# A Nanobody on a Discoidin Domain: The Phenylalanine Loop and Its Surroundings

## The site

A phenylalanine sits in a loop of the discoidin domain-containing protein from *Pedobacter*, with a glutamate just before it and a proline just after. That loop offers a binder an aromatic face and a negative charge side by side. Around it lie a second loop, with a valine, a serine and an alanine, and several strands that present both polar and hydrophobic side chains. The sequence studied may be only one domain of the protein.

Target sequence: MNMKKVTLKHLVCSFMLLGSISASAQHITEGAKLTGEFPSSNPVENVSKLVDNNLSTKFCIRNVSAMWFKYELAAPVMVTKYTISSANDIPDRDPKAWVLQGSNDELKWKDLDVKKEEKFSSRRVTNTYEFPNTVAYKFYRLNVTESNGASFLQFSEWNLIK

The binder was a nanobody, numbered sequentially along the chain shown.

Starting nanobody: QVQLVESGGGLVQAGASLRLSCAASGSIKNGRNDAFGWYRQAPGKQRELVAAIFLGDGNTNYADSVKGRFTISRDRAKNMVYLQMNSLKPEDTAVYYCNFRLPGAGSVEESWGQGTQVTVSS

The two are predicted to dock like this:
Amino acid sequence: MNMKKVTLKHLVCSFMLLGSISASAQHITEGAKLTGEFPSSNPVENVSKLVDNNLSTKFCIRNVSAMWFKYELAAPVMVTKYTISSANDIPDRDPKAWVLQGSNDELKWKDLDVKKEEKFSSRRVTNTYEFPNTVAYKFYRLNVTESNGASFLQFSEWNLIK
Amino acid sequence: QVQLVESGGGLVQAGASLRLSCAASGSIKNGRNDAFGWYRQAPGKQRELVAAIFLGDGNTNYADSVKGRFTISRDRAKNMVYLQMNSLKPEDTAVYYCNFRLPGAGSVEESWGQGTQVTVSS
Repeated sequence: MNMKKVTLKHLVCSFMLLGSISASAQHITEGAKLTGEFPSSNPVENVSKLVDNNLSTKFCIRNVSAMWFKYELAAPVMVTKYTISSANDIPDRDPKAWVLQGSNDELKWKDLDVKKEEKFSSRRVTNTYEFPNTVAYKFYRLNVTESNGASFLQFSEWNLIK
Repeated sequence: QVQLVESGGGLVQAGASLRLSCAASGSIKNGRNDAFGWYRQAPGKQRELVAAIFLGDGNTNYADSVKGRFTISRDRAKNMVYLQMNSLKPEDTAVYYCNFRLPGAGSVEESWGQGTQVTVSS
């Protein structure tokens, strides 16, 4: 387990980490493009809301409960962790099942993480998922295959974590 | 495996109408999230969705740039998908592709046609 014993170093690093964290977050989202297979039903609930770091905004689509979402990164990155955050209402619209996939050509996709029965404990809650991966991919695709009972699909955030 | 062949493209003047056809062959199960789509790609631009029709309930989805002008429809008996394009504009100039998507347990299978050129002159 990692160290809590460097409390003094944490204080000094906090000033430096705040600057570093901002720079790293901008690099991860800077140059990355997020697209979805279908546009949202309401234009203000478009895919950009999945990467705006705002749990109060969401992607929402009516009568589509299975679709993919895709990051194109500026360069290949080895990702081993991601987050999905629930939206503001109607938990039946939450993603239930998906396959996270990686590719470098958008033609062949490697299954990286498979979920079948996911639930979100509340509204605007963030779940973290880790998976083994040793390959840097330029494209990461969240292939949602099922919502939690509704014919809608919605969620507030999907982020890739280095 | 589904095969798709587009037809009906051509050169038209702005304001005109054109109907694209897509003949589908192969095994089609009509699952709720199975869909035919029309996509387009203009020179120097990425391929973009124009319209989709879902096989389970007939629900349709349109890009904002074509809403109210384009209509996707399906003749299930003939396995044909159509795109009626009204009030055509020069910015509608592109190669138009028919697409079939079949979401599976762990992947989405897609079939694409070869494309048909639509050119709208001003």

No binding was measured for any design here; the structures and the effects alike are computed.

In the starting model, the binder's F54 lay against the target's F38 and V64, and its R101 formed a salt bridge with the target's E37. N33 in CDR1 hydrogen-bonded to the target's S65, through both the side chain and the backbone of that serine. One feature looked awkward: the binder's E110 placed a second negative charge near E37. Each mutant below was compared with the incumbent, the best design up to that point.

## The CDR2 edge and the CDR3 tip

The first mutant carried D57S. D57, in CDR2, made only marginal contact with the target's N63. D57S on this binder was predicted to bind the target more tightly, and it became the incumbent. S57 touched N63 no more than the aspartate had. Elsewhere, the binder's P103 came to rest on the target's A66, while R32 lost its hydrogen bond to S65. These contacts do not clearly explain the gain; removing a charge that had no partner on the target may have helped.

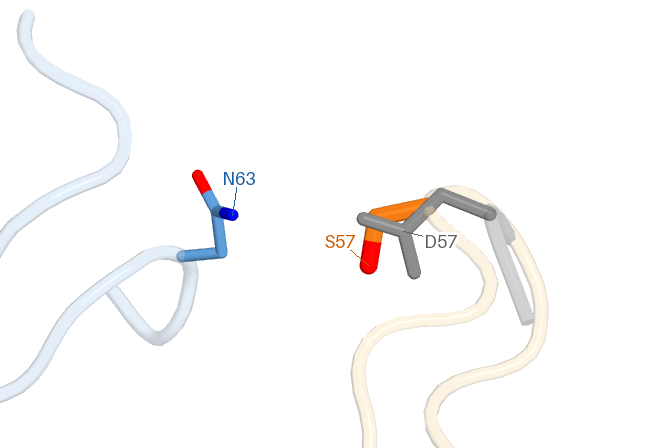
Close-up of D57S, with the old side chain in gray, the new one in orange and the target's N63 in blue. Each close-up shows one of several predicted models, with close polar atoms joined by dashes; the discussion ignores those that don't recur across predictions.

The next mutant joined P103A + E110D, both in CDR3. P103 rested on the target's A66, and E110 was the acid close to E37. The binder with P103A + E110D was predicted to outbind the incumbent, and both swaps were kept. The pose shifted. A103 now sat against the target's T145, and D110 had no steady contact. N33 kept its bond to the S65 side chain but exchanged its other hydrogen bonds for one to the backbone of T145. The binder's Y39 gained a hydrogen bond to E37, and N61 settled against F38. Relief of the repulsion near E37 is a plausible contributor, but the two swaps cannot be separated.

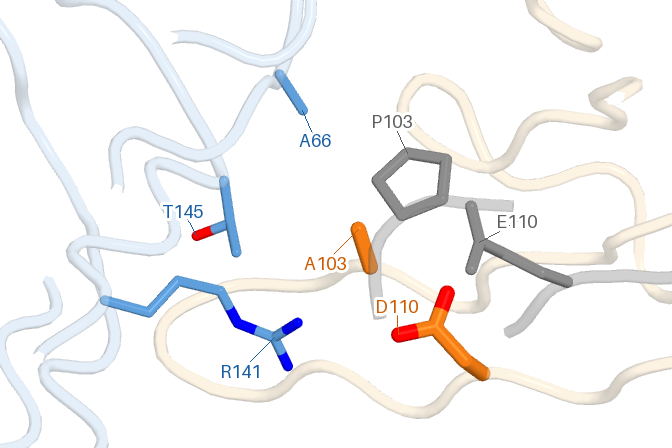
Close-up of P103A + E110D, with the target's A66, R141 and T145 drawn.

## CDR1 over S65 and T145

N33K + D110T came next. N33 hydrogen-bonded to the side chain of S65 and the backbone of T145, and also lay against A66; D110 touched nothing steadily. The binder bearing N33K + D110T was predicted to underperform the incumbent by a wide margin, so neither swap was kept. K33 held only the bond to the T145 backbone. In a shifted pose, R101 picked up contacts with E37, F38 and the backbone of A66, but Y39 lost its bond to E37 and CDR3 lost two contacts with T145. Lysine, longer and charged, was probably a poor substitute for the compact asparagine, though D110T may have contributed.

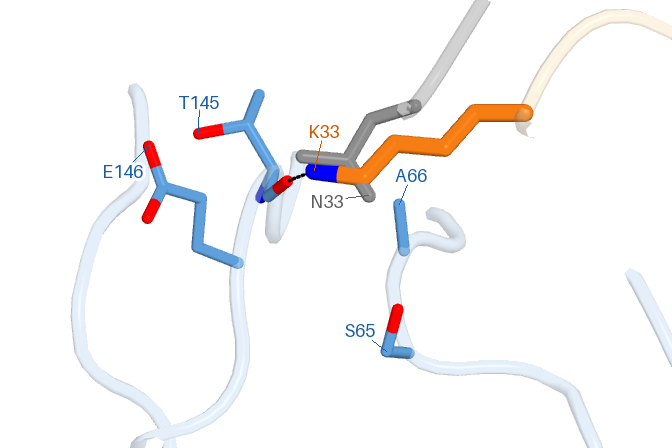
Close-up of N33K, with the target's S65, A66, T145 and E146 drawn.

N30D + F36M changed two CDR1 residues that had no steady contact with the target. The N30D + F36M mutant was predicted to engage the target more strongly than the incumbent did, and it took over that role. The new side chains did not reach the target either. The differences lay elsewhere: the binder's Q46 contacted and hydrogen-bonded to the target's E106, and a backbone hydrogen bond from A105 to E146 replaced one from G104 to T145. Any benefit was therefore indirect, and the contacts do not show how it arose.

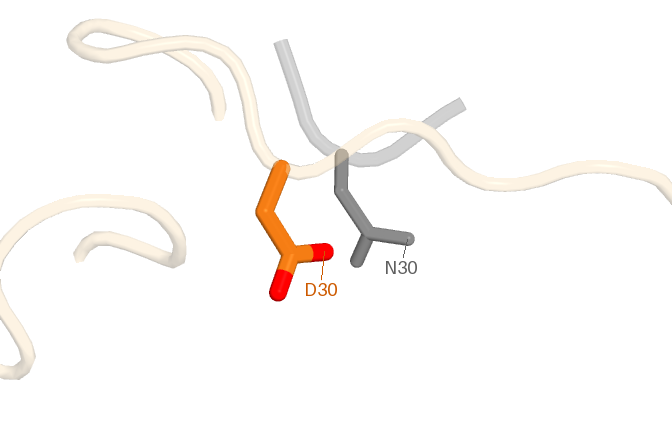
Close-up of N30D, with no target residue near enough to be drawn.

R32W + G106Q paired CDR1 with CDR3. R32 only grazed the target's S65, A150 and S151, while the backbone of G106 hydrogen-bonded to T145. In summary, R32W + G106Q was a predicted setback, and a large one; the incumbent stood. The modelling gave no trustworthy placement for the mutant, so it offers no new contacts to read. Both swaps introduced much larger side chains, and either could have been too bulky for its place.

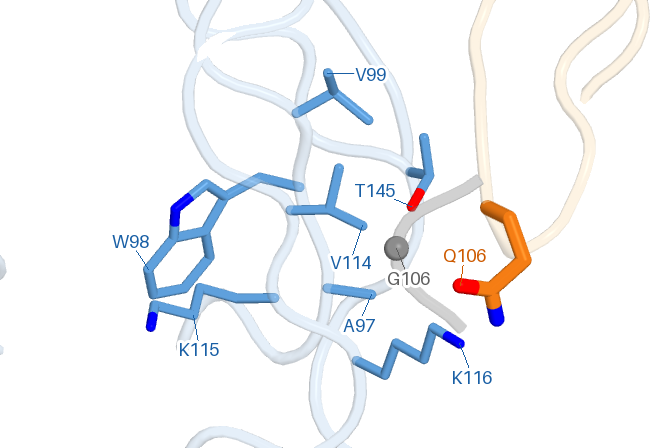
Close-up of G106Q, with the target's A97, W98, V99, V114, K115, K116 and T145 drawn.

## CDR3 between A66 and E37

A103N was tested alone. A103 sat against the target's T145. A103N on this binder was predicted to bind the target more loosely, and the alanine was retained. N103 turned up against A66 instead. G104 regained its backbone hydrogen bond to T145, but A105 lost the one to E146, and the binder's V108 came away from the target's V99. A polar amide resting on the small, nonpolar A66 is probably a weak match.

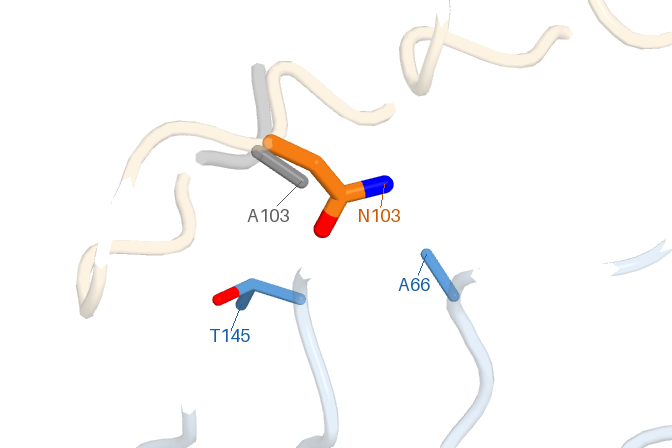
Close-up of A103N, with the target's A66 and T145 drawn.

N61W + R101Y altered two residues at the phenylalanine loop. N61 lay against F38, and R101 held its salt bridge with E37. The binder with N61W + R101Y was predicted to underperform the incumbent badly, and both original residues stayed. No dependable pose emerged. Tyrosine has no positive charge with which to answer E37, a likely part of the loss, although the bulky tryptophan could also be to blame.

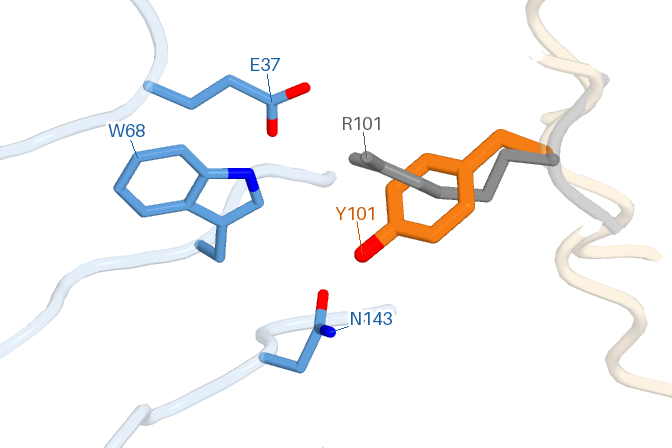
Close-up of R101Y, laid onto the earlier design's pose, with the target's E37, W68 and N143 drawn.

## CDR1, CDR2 and CDR3 around the core contacts

A35T + G56R changed one residue in CDR1 and one in CDR2, neither in steady contact with the target. The binder bearing A35T + G56R was predicted to outperform the incumbent, and both swaps were carried forward. T35 and R56 made no steady contact themselves. The model even lost some: N33 no longer rested on A66, Q46 kept its hydrogen bond to E106 but not its packing there, and V108 again left V99. The contacts leave this gain unexplained.

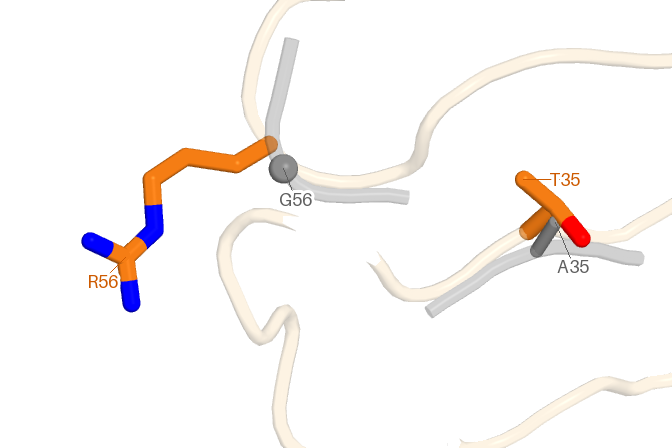
Close-up of A35T + G56R, with no target residue near enough to be drawn.

G104S + D110E returned to CDR3. G104 skimmed the target's T145 and E146; D110 had no steady partner. The G104S + D110E mutant was predicted to engage the target about as strongly as the incumbent did, and the incumbent was kept. S104 still made slight contact with T145, E110 formed a salt bridge with the target's R141, and N33 rested on A66 again. Opposite charges suit each other, but the new pair brought no visible net benefit; a cost elsewhere may have offset it.

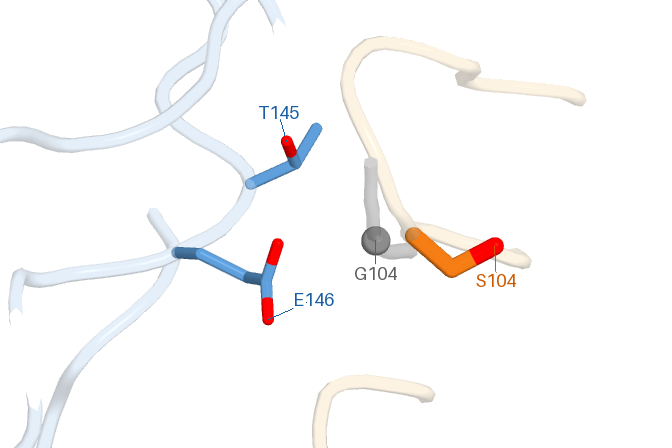
Close-up of G104S, with the target's T145 and E146 drawn.

N33L + N61R changed CDR1 and CDR2 together. N33 hydrogen-bonded to S65 and to the backbone of T145 and lay against E146, while N61 rested on F38. In summary, N33L + N61R was a severe predicted setback, and neither swap was adopted. L33 had no steady contact. R61 looked productive, with a salt bridge to E37, contact with F38 and a hydrogen bond to the backbone of A66. Yet the pose moved, and the binder's Q46, D64 and A105 lost their contacts with E106, P39 and E146. Leucine's side chain cannot hydrogen-bond, and the arginine's new contacts apparently did not make up for that.

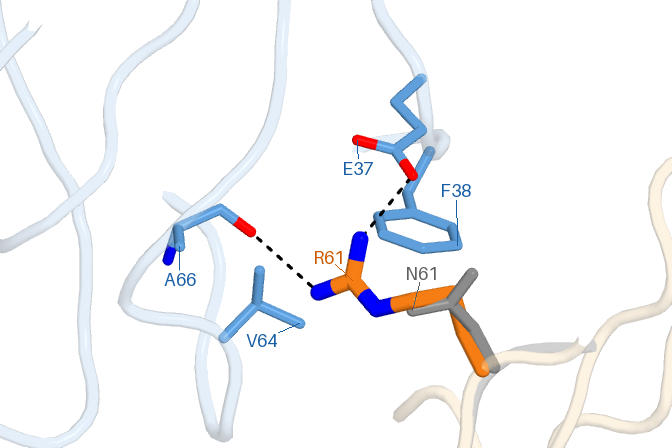
Close-up of N61R, with the old binder laid onto the new pose and the target's E37, F38, V64 and A66 drawn.

## F38 and the strand at T145

F54L + S107E came next. F54, in CDR2, covered the target's F38, V64 and A66; S107, in CDR3, brushed V99 and T145. F54L + S107E on this binder was predicted to bind the target far more loosely, so F54 and S107 remained. The model found no reliable placement. Leucine is greasy but lacks the aromatic ring that can stack with F38, while S107E added a charge; which mattered more is unresolved.

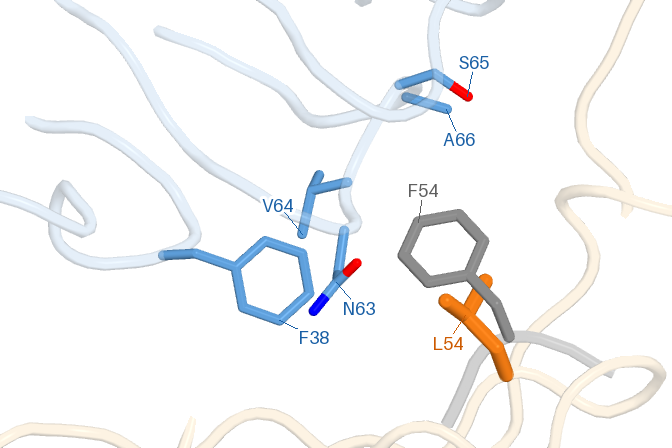
Close-up of F54L, with the target's F38, N63, V64, S65 and A66 drawn.

F54M + G106W again touched the F38 contact, together with the glycine whose backbone hydrogen-bonded to T145. The binder with F54M + G106W was predicted to fall far short of the incumbent, which was left unchanged. Its position on the target could not be modelled with confidence. Methionine, like leucine, gives up the aromatic ring, and tryptophan puts great bulk where there had been no side chain; their effects cannot be told apart.

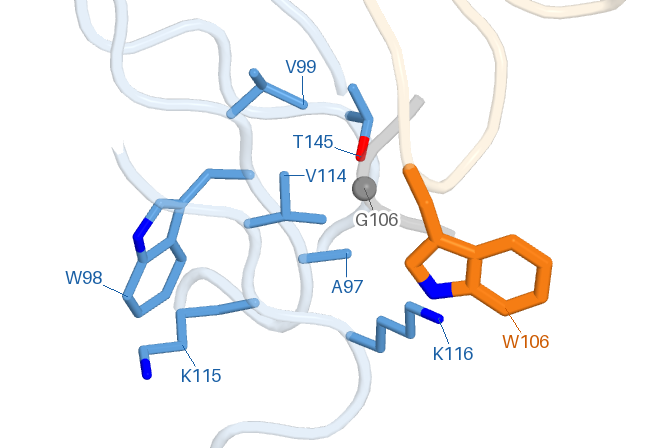
Close-up of G106W, with the target's A97, W98, V99, V114, K115, K116 and T145 drawn.

G106S tested that glycine alone, with the same backbone bond to T145 at stake. The binder bearing G106S was predicted to underperform the incumbent by a large margin, and G106 was kept. Again the model offered no convincing pose. Serine is small and polar, so the likely inference is that this position tolerates hardly any side chain.

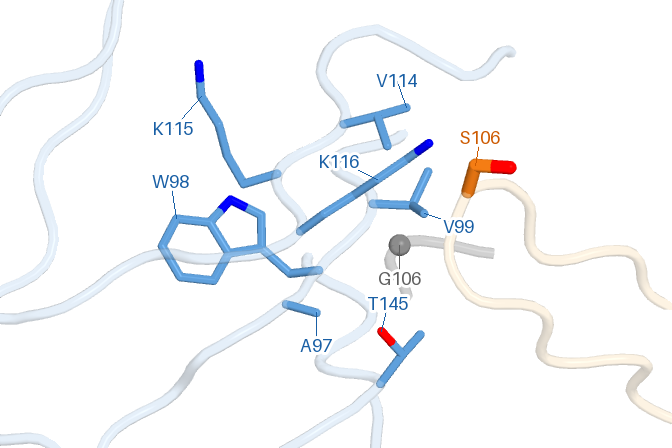
Close-up of G106S, with the target's A97, W98, V99, V114, K115, K116 and T145 drawn.

## The arginine facing E37

R101H + A105M changed the salt-bridge partner of E37 and the residue whose backbone hydrogen-bonded to E146. The R101H + A105M mutant was predicted to engage the target much less strongly than the incumbent did, and it was set aside. Its binding arrangement was too uncertain to interpret. Histidine is shorter than arginine and mostly uncharged at neutral pH, so it was probably a weaker partner for E37, though A105M may share the blame.

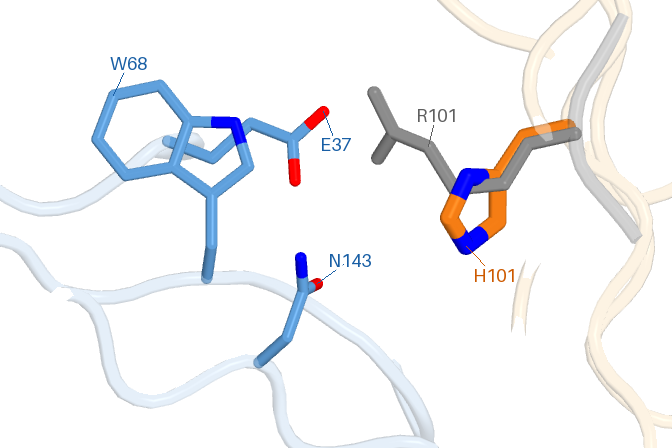
Close-up of R101H, laid onto the earlier design's pose, with the target's E37, W68 and N143 drawn.

N61F + R101H repeated the histidine beside a new aromatic residue. N61 rested on F38, and R101 paired with E37. In summary, N61F + R101H was another large predicted setback, and the incumbent remained. F61 covered both F38 and V64, but H101 only skimmed E37, W68, R141 and N143. N33 lost its bond to S65, Y39 its bond to E37, and Q46 exchanged E106 for E72. The added hydrophobic contact seemingly could not repay the lost polar ones.

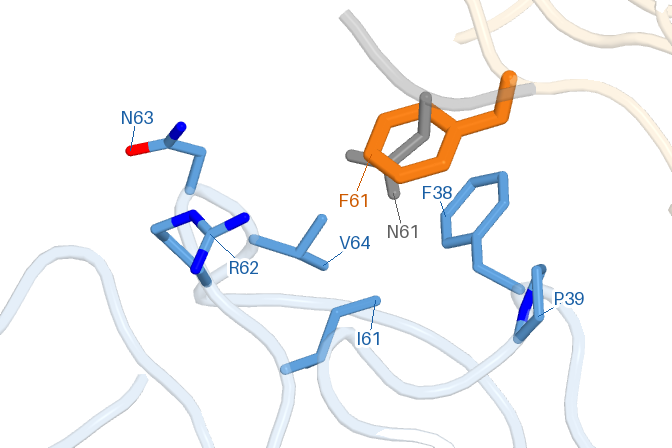
Close-up of N61F, with the target's F38, P39, I61, R62, N63 and V64 drawn.

## CDR3 beside N143 and T145

V108H was a single swap. V108 lay against the target's N143. V108H on this binder was predicted to bind the target much more loosely, and the valine stayed. No credible pose was obtained. Histidine is larger and more polar than valine, and this position probably favors a compact hydrophobic side chain.

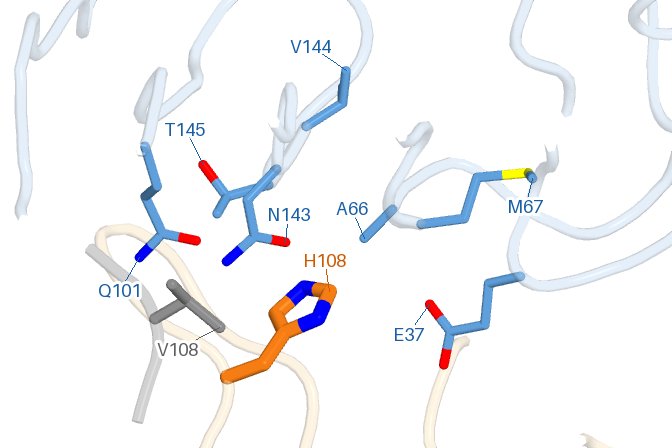
Close-up of V108H, with the target's E37, A66, M67, Q101, N143, V144 and T145 drawn.

N59S + G106F combined CDR2 with CDR3. N59 rested on the target's N63, and G106 kept its backbone bond to T145. The binder with N59S + G106F was predicted to do far worse than the incumbent, and neither swap was taken up. The model was once more too unsure to show new contacts. Phenylalanine's bulk at G106 is a likely cause, since serine alone was poorly tolerated there; N59S cannot be judged from this pair.

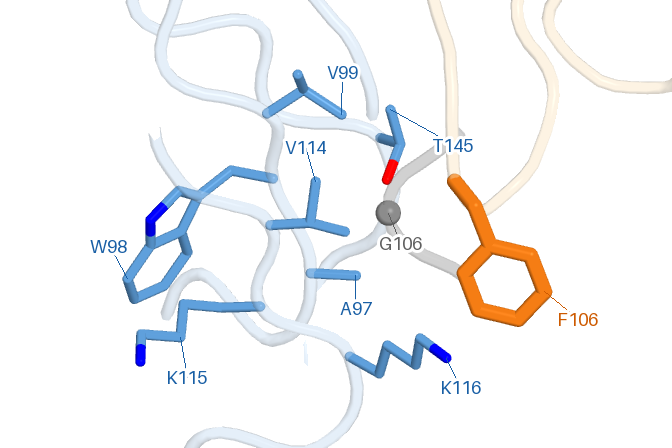
Close-up of G106F, with the target's A97, W98, V99, V114, K115, K116 and T145 drawn.

The best design was thus the one that had stood since A35T + G56R. It carried D57S, P103A, E110D, N30D, F36M, A35T and G56R, and was predicted to bind far better than the starting nanobody.

Final nanobody: QVQLVESGGGLVQAGASLRLSCAASGSIKDGRNDTMGWYRQAPGKQRELVAAIFLRSGNTNYADSVKGRFTISRDRAKNMVYLQMNSLKPEDTAVYYCNFRLAGAGSVEDSWGQGTQVTVSS

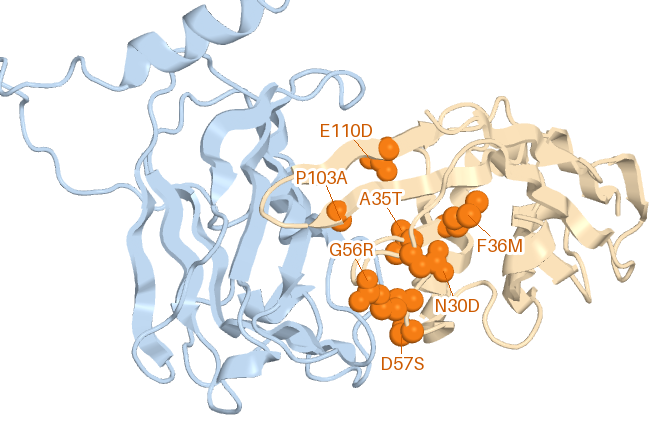
The whole final complex, with the target in pale blue, the binder in pale orange and the side chains that differ from the start as orange spheres.

## What this target wants from a binder

The predictions favor an aromatic side chain over the target's F38, V64 and A66, the place F54 filled, and a positive charge facing E37, as R101 provided. They also favor a compact polar residue at position 33, able to hydrogen-bond to S65 and the T145 backbone. Support for these three is consistent but indirect, because every replacement there was tested beside another swap.

The single swaps speak more plainly. Position 106 is best left as glycine, position 108 favors valine over histidine, and position 103 favors small, nonpolar alanine over asparagine. At position 57, serine was preferred to aspartate.

Larger side chains at N61 never helped, even when they gained contacts, though each had a companion swap. An acid crowding E37 is also best avoided, with the same reservation. Finally, contacts are an incomplete guide: two pairs of swaps that never touched the target improved the prediction, while a new salt bridge to R141 came with no net gain.